Substitutions in a minibinder against a Bosea phage tail assembly protein

A leucine at the end of a helix, just before a run of acidic loop residues, marks the binding site on this phage tail assembly protein from Bosea. Other helices complete the site with a mixture of aliphatic and charged side chains. The structures and binding outcomes described here are computed, and no experiment supports them.

Target sequence: MSAPGEAILSGFERDPELDPIVAPPASAAAPAPSRQGPRVEPAEPRLWEVSQDLLFPLRVDGERIERLTIRRLTGQQVAELVLEDDDGVSLNARARARMAGVHPAVIAAMAADDALIFAELCRPLLPAALARLEEAVMADAAGAI

Starting minibinder, 93 residues: EISEEELSNTFLRLAFEVFESEGDYEVEYDEEENTLSIYDEDGEEAFRIKMKKSSLKELEKLDEEDIEELIYLILLGIKNNDFEEFLEIISEQ

Predicted starting complex, target first:
Amino acid sequence: MSAPGEAILSGFERDPELDPIVAPPASAAAPAPSRQGPRVEPAEPRLWEVSQDLLFPLRVDGERIERLTIRRLTGQQVAELVLEDDDGVSLNARARARMAGVHPAVIAAMAADDALIFAELCRPLLPAALARLEEAVMADAAGAI
Amino acid sequence: EISEEELSNTFLRLAFEVFESEGDYEVEYDEEENTLSIYDEDGEEAFRIKMKKSSLKELEKLDEEDIEELIYLILLGIKNNDFEEFLEIISEQ
């Protein structure tokens, strides 16, 4: 954050003494106190995530993907999902892709067998509001004819 | 300026209530731009949310408690300045 041009952060419209990033290679000044704060991780990772070994691995931009790690969303991630441009992709689809750390197109391209397993594994990890949204959507679809 | 139709949208109504009452912000909605603008006590724009009509319609499927929960997560992000990187990324699009 030492460079001008970080419009949101330094020099800036808010008070910049607070600011980020990965510290650059230390060649000049000591880095400012990190805006990223302490490193924080789940104390019980098994409560936060589950893994799925794909029956039919995928290749995403040339990289072979054999396993998905599906994680609970943080409150901040949920807020960002609500605020982001949806690009025609439903909130729950974007949420599940974010839980898996992949683009929604990756989830859409899974073999059907893997997609069903993925849906099962996501369900208990979804935030309650999003799980209820999914139920409401499915009830509407069941009644839509 | 907000229309009566937009006032009746549950997300927008609750966002106004929560951001003003809990956040001490002044809130405006521009119907033509689908933009919710949020101002601090000094009159400076603290945050801006661009809402698609499709997103507002999707959220209407939730009850009010769930919608308030989502709005509260957004409010916390605004108060904690947690959206800086997110805003940079979407503005570069």
């Amino acid at each position: 954050m030492s460079a001008p041009g970080e419009a949101i952060l330094s020099g800036f419209e808010r008070d910049p003494e607070l600011d980020p990033i990965v510290a650059p290679p230390a060649s000049a000044a000591a880095p400012a106190p990190s805006r990223q704060g302490p490193r924080v991780e789940p104390a019980e990772p098994r409560l936060w995530e589950v893994s799925q070994d794909l029956l039919f691995p995928l290749r995403v931009d040339g990289e072979r993907i054999e396993r998905l790690t599906i994680r609970r969303l943080t409150g901040q991630q949920v807020a960002e999902l609500v605020l982001e441009d949806d690009d025609g992709v439903s909130l729950n689809a974007r949420a599940r892709a974010r839980m898996a750390g992949v683009h929604p197109a990756v989830i859409a391209a899974m073999a059907a067998d893997d997609a069903l397993i993925f849906a099962e594994l996501c369900r208990p990890l979804l935030p309650a509001a999003l799980a209820r949204l999914e139920e409401a959507v499915m009830a509407d679809a069941a009644g839509a004819i | 300026e907000i229309s009566e139709e937009e006032l009746s949208n549950t997300f927008l109504r609750l966002a106004f209530e929560v951001f003003e009452s809990e956040g001490d912000y002044e809130v405006e909605y521009d119907e033509e731009e689908n933009t919710l603008s949020i101002y601090d006590e000094d009159g400076e724009e603290a945050f801006r949310i661009k809402m698609k009509k499709s997103s507002l319609k999707e959220l209407e499927k939730l009850d009010e408690e769930d919608i308030e929960e989502l709005i509260y997560l957004i409010l916390l992000g605004i108060k904690n300045n947690d959206f800086e990187e997110f805003l940079e990324i979407i503005s570069e699009q």

In the starting model, that leucine, target L83, lies against binder F47, I49, I74, F83 and F86. Binder F11 and L70 meet the neighboring V82, while polar side chains face target D85, D86, R132 and D140. Each variant is made from, and compared with, the incumbent, the best design so far. All substitutions are in the binder.

Variant 1 combines S55V, K61Y and G77L. S55 hydrogen-bonds to target D86, K61 lies along L133 and V137 and pairs with D140, and G77 grazes Q76. Predicted affinity is much lower. No reliable complex emerges, so the loss cannot be traced to a particular contact.

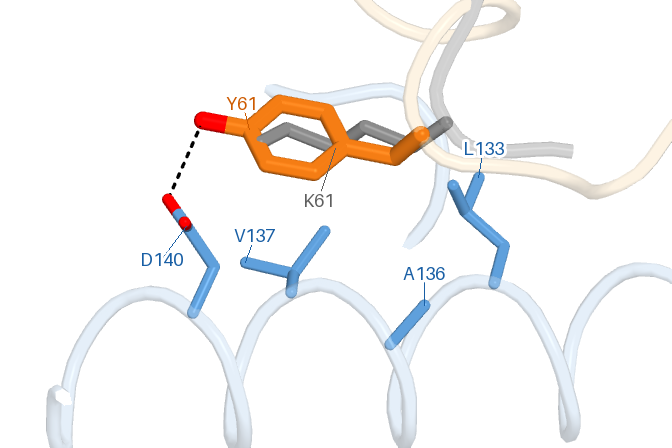
K61Y is shown beside target L133, A136, V137 and D140, with the old side chain gray, the new one orange and target residues blue. In every panel, a dashed line is a polar contact in that particular model; the discussion ignores those that don't recur across predictions.

Variant 2 carries E58M, L59W and F86M. E58 touches target S90, L91 and L133 and hydrogen-bonds to the L91 backbone, L59 brushes V82 and L91, and F86 covers E80, L83 and E84. Computed binding goes down sharply, leaving the binder's placement uncertain. Methionine is a poor replacement for a hydrogen-bonding carboxylate, and tryptophan may crowd the interface.

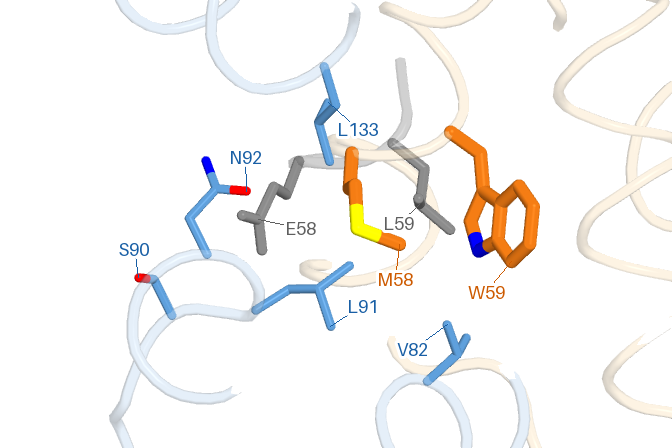
E58M and L59W are shown with target V82, S90, L91 and L133.

Variant 3 introduces K52H, S55V, L87F and S91A. K52 forms salt bridges with target D85 and D86, S55 hydrogen-bonds to D86, L87 just reaches I8, and S91 has no consistent partner. Predicted affinity is higher, and this variant becomes the incumbent. H52 and V55 now rest against target D85 and D86, respectively, and F87 meets L83, although binder F47 and I49 loosen from that leucine. Aromatic packing may offset the lost polar bonds, but no substitution is tested alone.

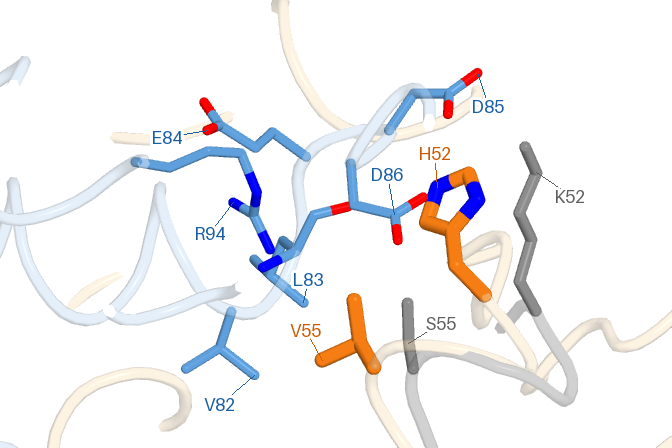
K52H and S55V are shown with target V82 through D86 and R94.

In variant 4, the substitutions are V55L, E58S, D82W and E84Q. V55 touches target D86, E58 holds S90 and L91, D82 lies against Q76, and binder E84 lacks a stable contact. Computed binding goes down. In a shifted pose, L55 reaches target L91 and W82 spreads over G75, Q76 and A79. These gains may not repay the loss of the E58 hydrogen bond and of the contact between binder L70 and target V82.

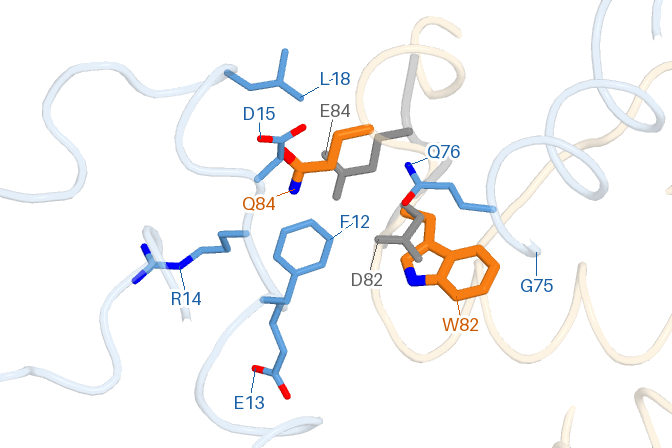
D82W and E84Q are shown with target residues including R14, G75 and Q76.

Variant 5 makes E44D, L73N and E84K. Of the original residues, only L73 consistently touches the target, at G75 and V78. Predicted affinity is far lower, and the pose is unresolved. A polar amide probably suits this small nonpolar patch poorly, though the charge reversal at binder position 84 could contribute.

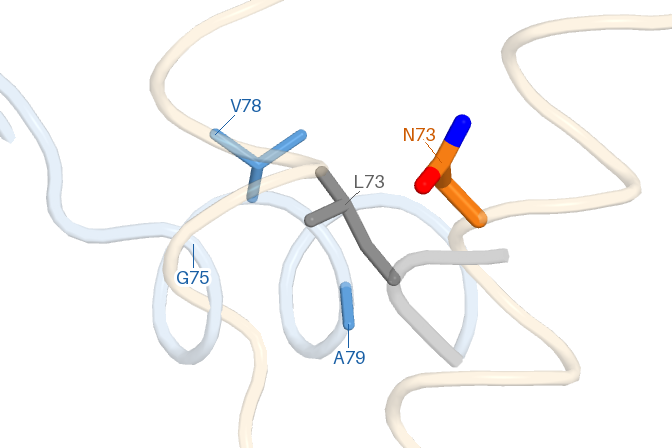
L73N is shown with target G75, V78 and A79.

Variant 6 brings together I49R, K50A, E58Q and L70A. I49 and K50 skim target L83, E58 bonds to the L91 backbone, and L70 sits against V82. Computed binding drops steeply, with no dependable model of the complex. Placing a charge near target L83 while shortening the side chain over V82 plausibly disrupts the hydrophobic center.

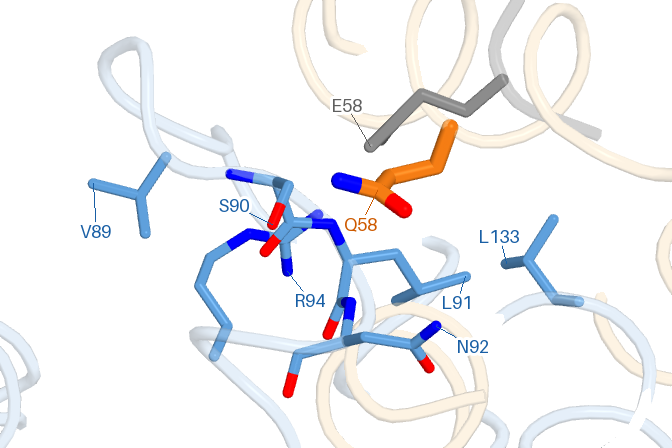
E58Q is shown with target S90, L91, R94 and L133.

Variant 7 contains I49F, E58V, E69L and F83I. I49 lightly touches target L83, E58 engages S90 and L91, E69 grazes A129 and R132, and F83 lies over A79 and E80. Predicted affinity is much lower, and no clear pose is found. Valine cannot supply the glutamate's hydrogen bond and isoleucine lacks the ring's broad face, either of which could matter.

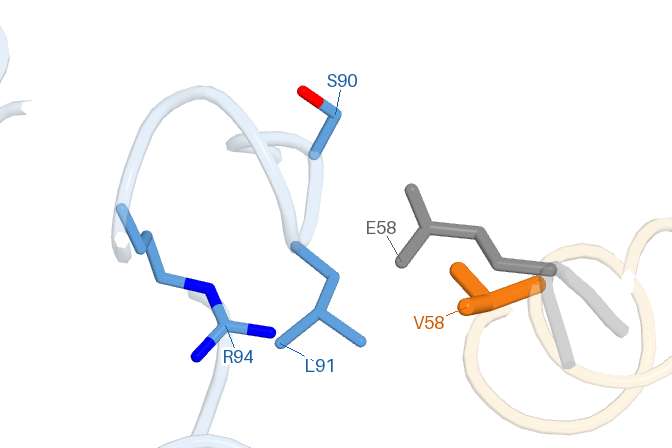
E58V is shown with target S90, L91 and R94.

Variant 8 tests V55S, L62Y, L73I and D82N. V55 contacts target D86, L62 meets R132 and L133, L73 covers G75 and V78, and D82 touches Q76. Computed binding goes down by a wide margin. Without a trustworthy pose the cause is unclear, but a larger ring at position 62 or altered branching at 73 may fit less well than leucine.

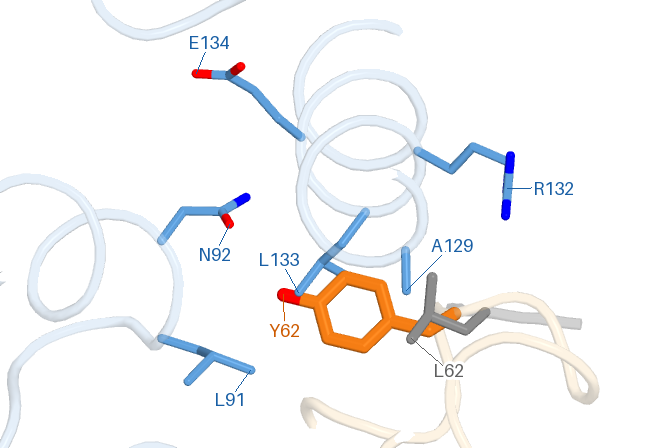
L62Y is shown with target L91, A129, R132 and L133.

Variant 9 combines K61W, D82L and F83R. K61 spans target L133 and V137 to pair with D140, D82 meets Q76, and F83 covers A79 and E80. The result is far lower predicted affinity and an undetermined pose. Losing a salt bridge and bringing a charged group to target A79 are both possible causes.

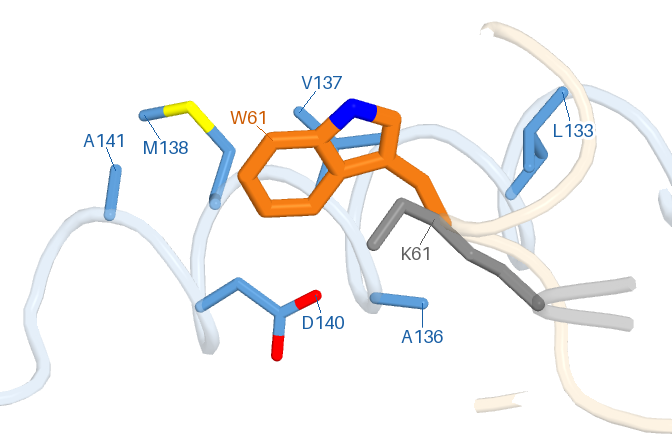
K61W is shown with target L133, A136, V137 and D140.

Variant 10 carries D66N, L73F and F87E. D66 touches target A129 and forms a salt bridge with R132, L73 rests on G75 and V78, and F87 meets L83. Computed binding falls sharply, and the binder cannot be placed reliably. Neutralizing the partner of target R132 may be costly, as may adding a carboxylate near L83 and the acidic loop.

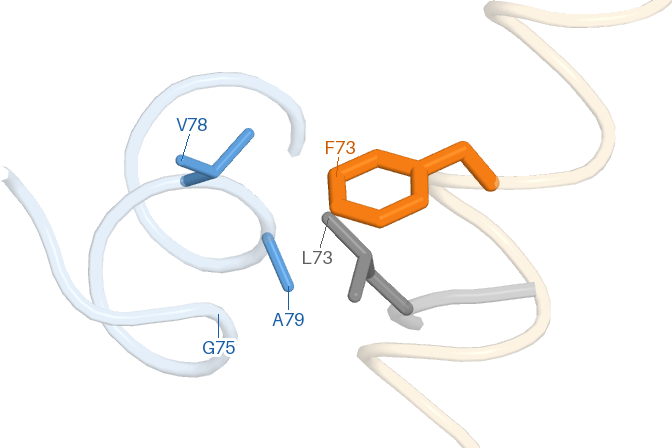
L73F is shown with target G75, V78 and A79.

Variant 11 introduces E41S, H52N, S54R and K61Y. E41 has no regular partner, H52 touches target D85, S54 hydrogen-bonds to D86, and K61 contacts L133, V137 and D140. Predicted affinity is essentially unchanged, so the incumbent stays. N52 hydrogen-bonds to target D86 and R54 forms a salt bridge with it, while Y61 lies on A136 and V137 and hydrogen-bonds to D140. These aspartates appear to accept more than one arrangement of polar partners.

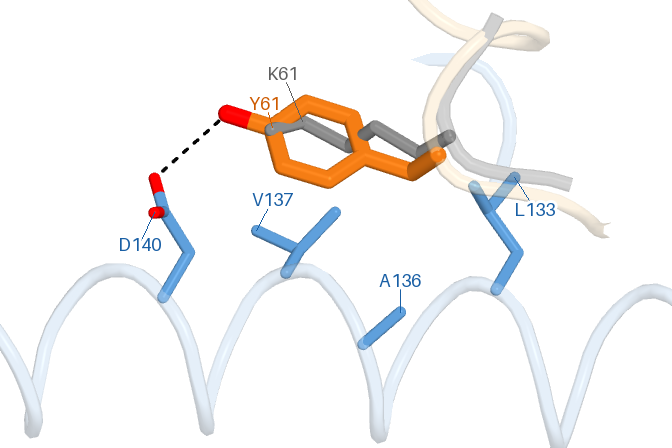
K61Y is shown with target L133, A136, V137 and D140.

Variant 12 makes T35I, E45V and D82A. T35 and E45 have no lasting target contact, and D82 lies against target Q76. Computed binding goes up, and this variant takes over as the incumbent. The pose shifts, A82 keeps the Q76 contact and restores a backbone hydrogen bond to it, and binder I49 returns to target L83. Removing negative charge near a largely acidic site may help. I35 and V45 make no stable contact, but an indirect contribution cannot be excluded.

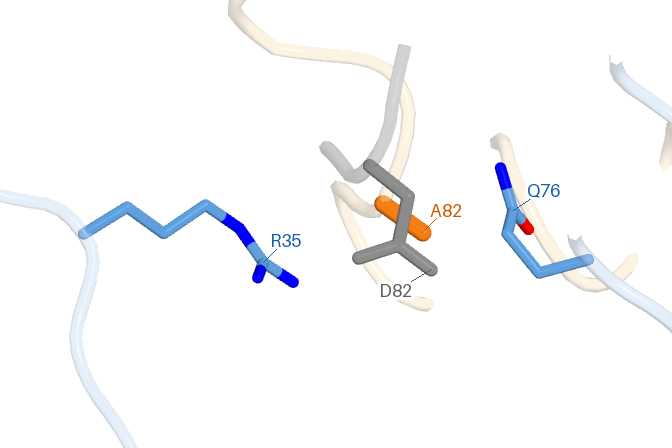
D82A is shown with target R35 and Q76.

Variant 13 contains K61Y, L73N and G77L. K61 touches target V137 and pairs with D140, L73 covers G75 and V78, and G77 brushes Q76. Predicted affinity is much lower. Y61 makes the same contacts as in variant 11, but N73 disengages, L77 only grazes the target, and the shifted binder loses contacts including that of F11 with target V82. This points toward positions 73 and 77 without separating them.

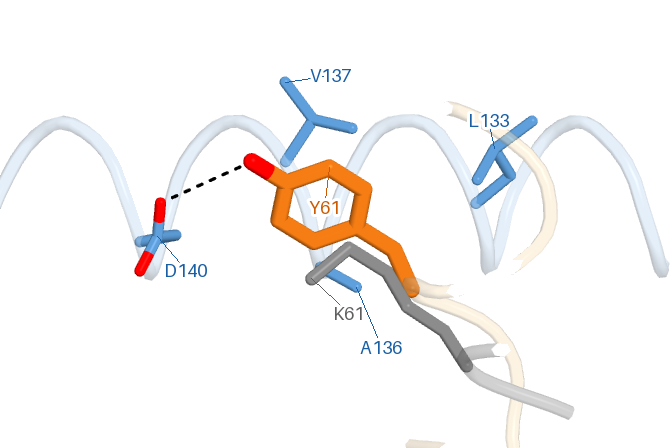
K61Y is drawn alongside target L133, A136, V137 and D140.

In variant 14, the substitutions are K50N, D66R, E69D and L70D. K50 skims target L83, D66 pairs with R132, E69 lightly touches A129 and R132, and L70 rests on V82. Computed binding goes down steeply, with no credible pose. Likely liabilities are an arginine facing target R132 and an aspartate that would have to shed water against V82.

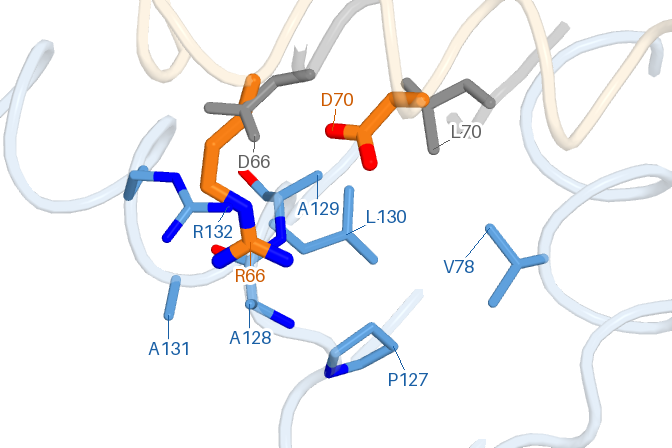
D66R and L70D are shown with target V78, A129 and R132.

Variant 15 tests K61Y, E84K and F87L. K61 contacts target V137 and D140, whereas binder E84 and F87 have no persistent partners in this incumbent. Predicted affinity is far lower. Y61 again hydrogen-bonds to target D140 and L87 reaches L9, but the pose moves, separating binder F11, I49 and V55 from target V82, L83 and D86, respectively. Those losses may account for the decline, although the contacts do not explain the movement itself.

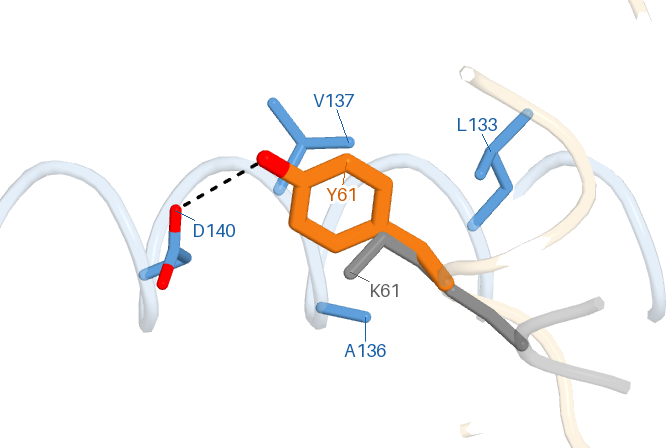
K61Y appears with target L133, A136, V137 and D140.

Variant 16 combines H52Y, V55I, L73Y and A91S. H52 and V55 touch target D85 and D86, L73 sits on G75 and V78, and A91 has no consistent contact. Computed binding drops greatly, and no pose is well supported. Larger side chains may crowd the acidic loop or the patch at target G75.

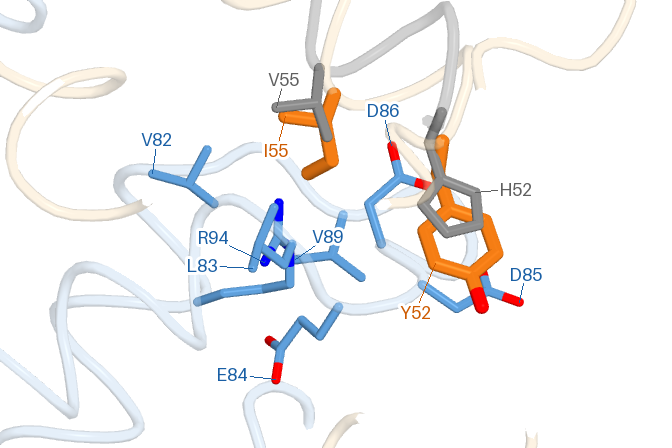
H52Y and V55I are shown with target V82 through D86, V89 and R94.

The best design overall is variant 12, which carries K52H, S55V, L87F and S91A from variant 3 together with T35I, E45V and D82A. Its predicted affinity is higher than that of the starting design, and its interface is modelled with confidence.

Final sequence: EISEEELSNTFLRLAFEVFESEGDYEVEYDEEENILSIYDEDGEVAFRIKMHKSVLKELEKLDEEDIEELIYLILLGIKNNAFEEFFEIIAEQ

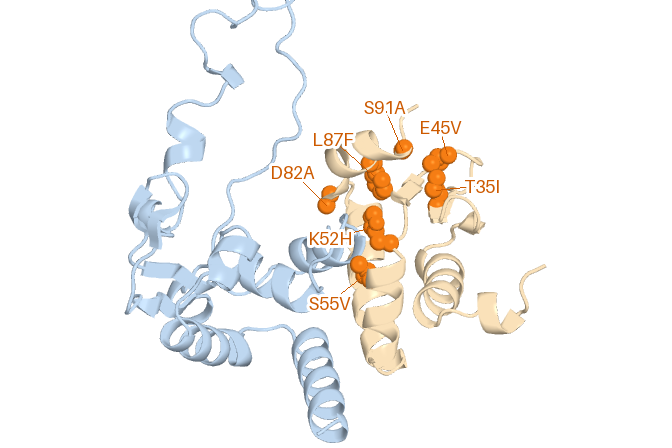
The whole final complex is shown with the target pale blue, the binder pale orange and side chains that differ from the start as orange spheres.

The predictions favor a binder that covers the target helix from G75 to L83 with hydrophobic side chains: aliphatic at binder I49, L70, L73 and I74, and aromatic at F11, F83 and F86. F11 and I74 are never varied, so their roles rest on contacts alone. Around this center, the favored design keeps E58 for the target L91 backbone, L62 against R132 and L133, and an acidic D66 opposite R132. Target D140 appears to accept lysine or tyrosine at position 61. The acidic loop is served by binder H52, S54 and V55, with asparagine at 52 and arginine at 54 tolerated in combination, and a small, neutral A82 sits at target Q76.

Because substitutions always come in groups, the cautions are also inferences. The predictions disfavor charge or lost bulk at binder positions 70 and 83, removal of the carboxylates at 58 and 66, leucine at 77, lysine at 84, and replacement of F87. The most often repeated warning concerns binder L73: every variant that exchanges it, whether for a polar, aromatic or differently branched residue, has much lower predicted affinity.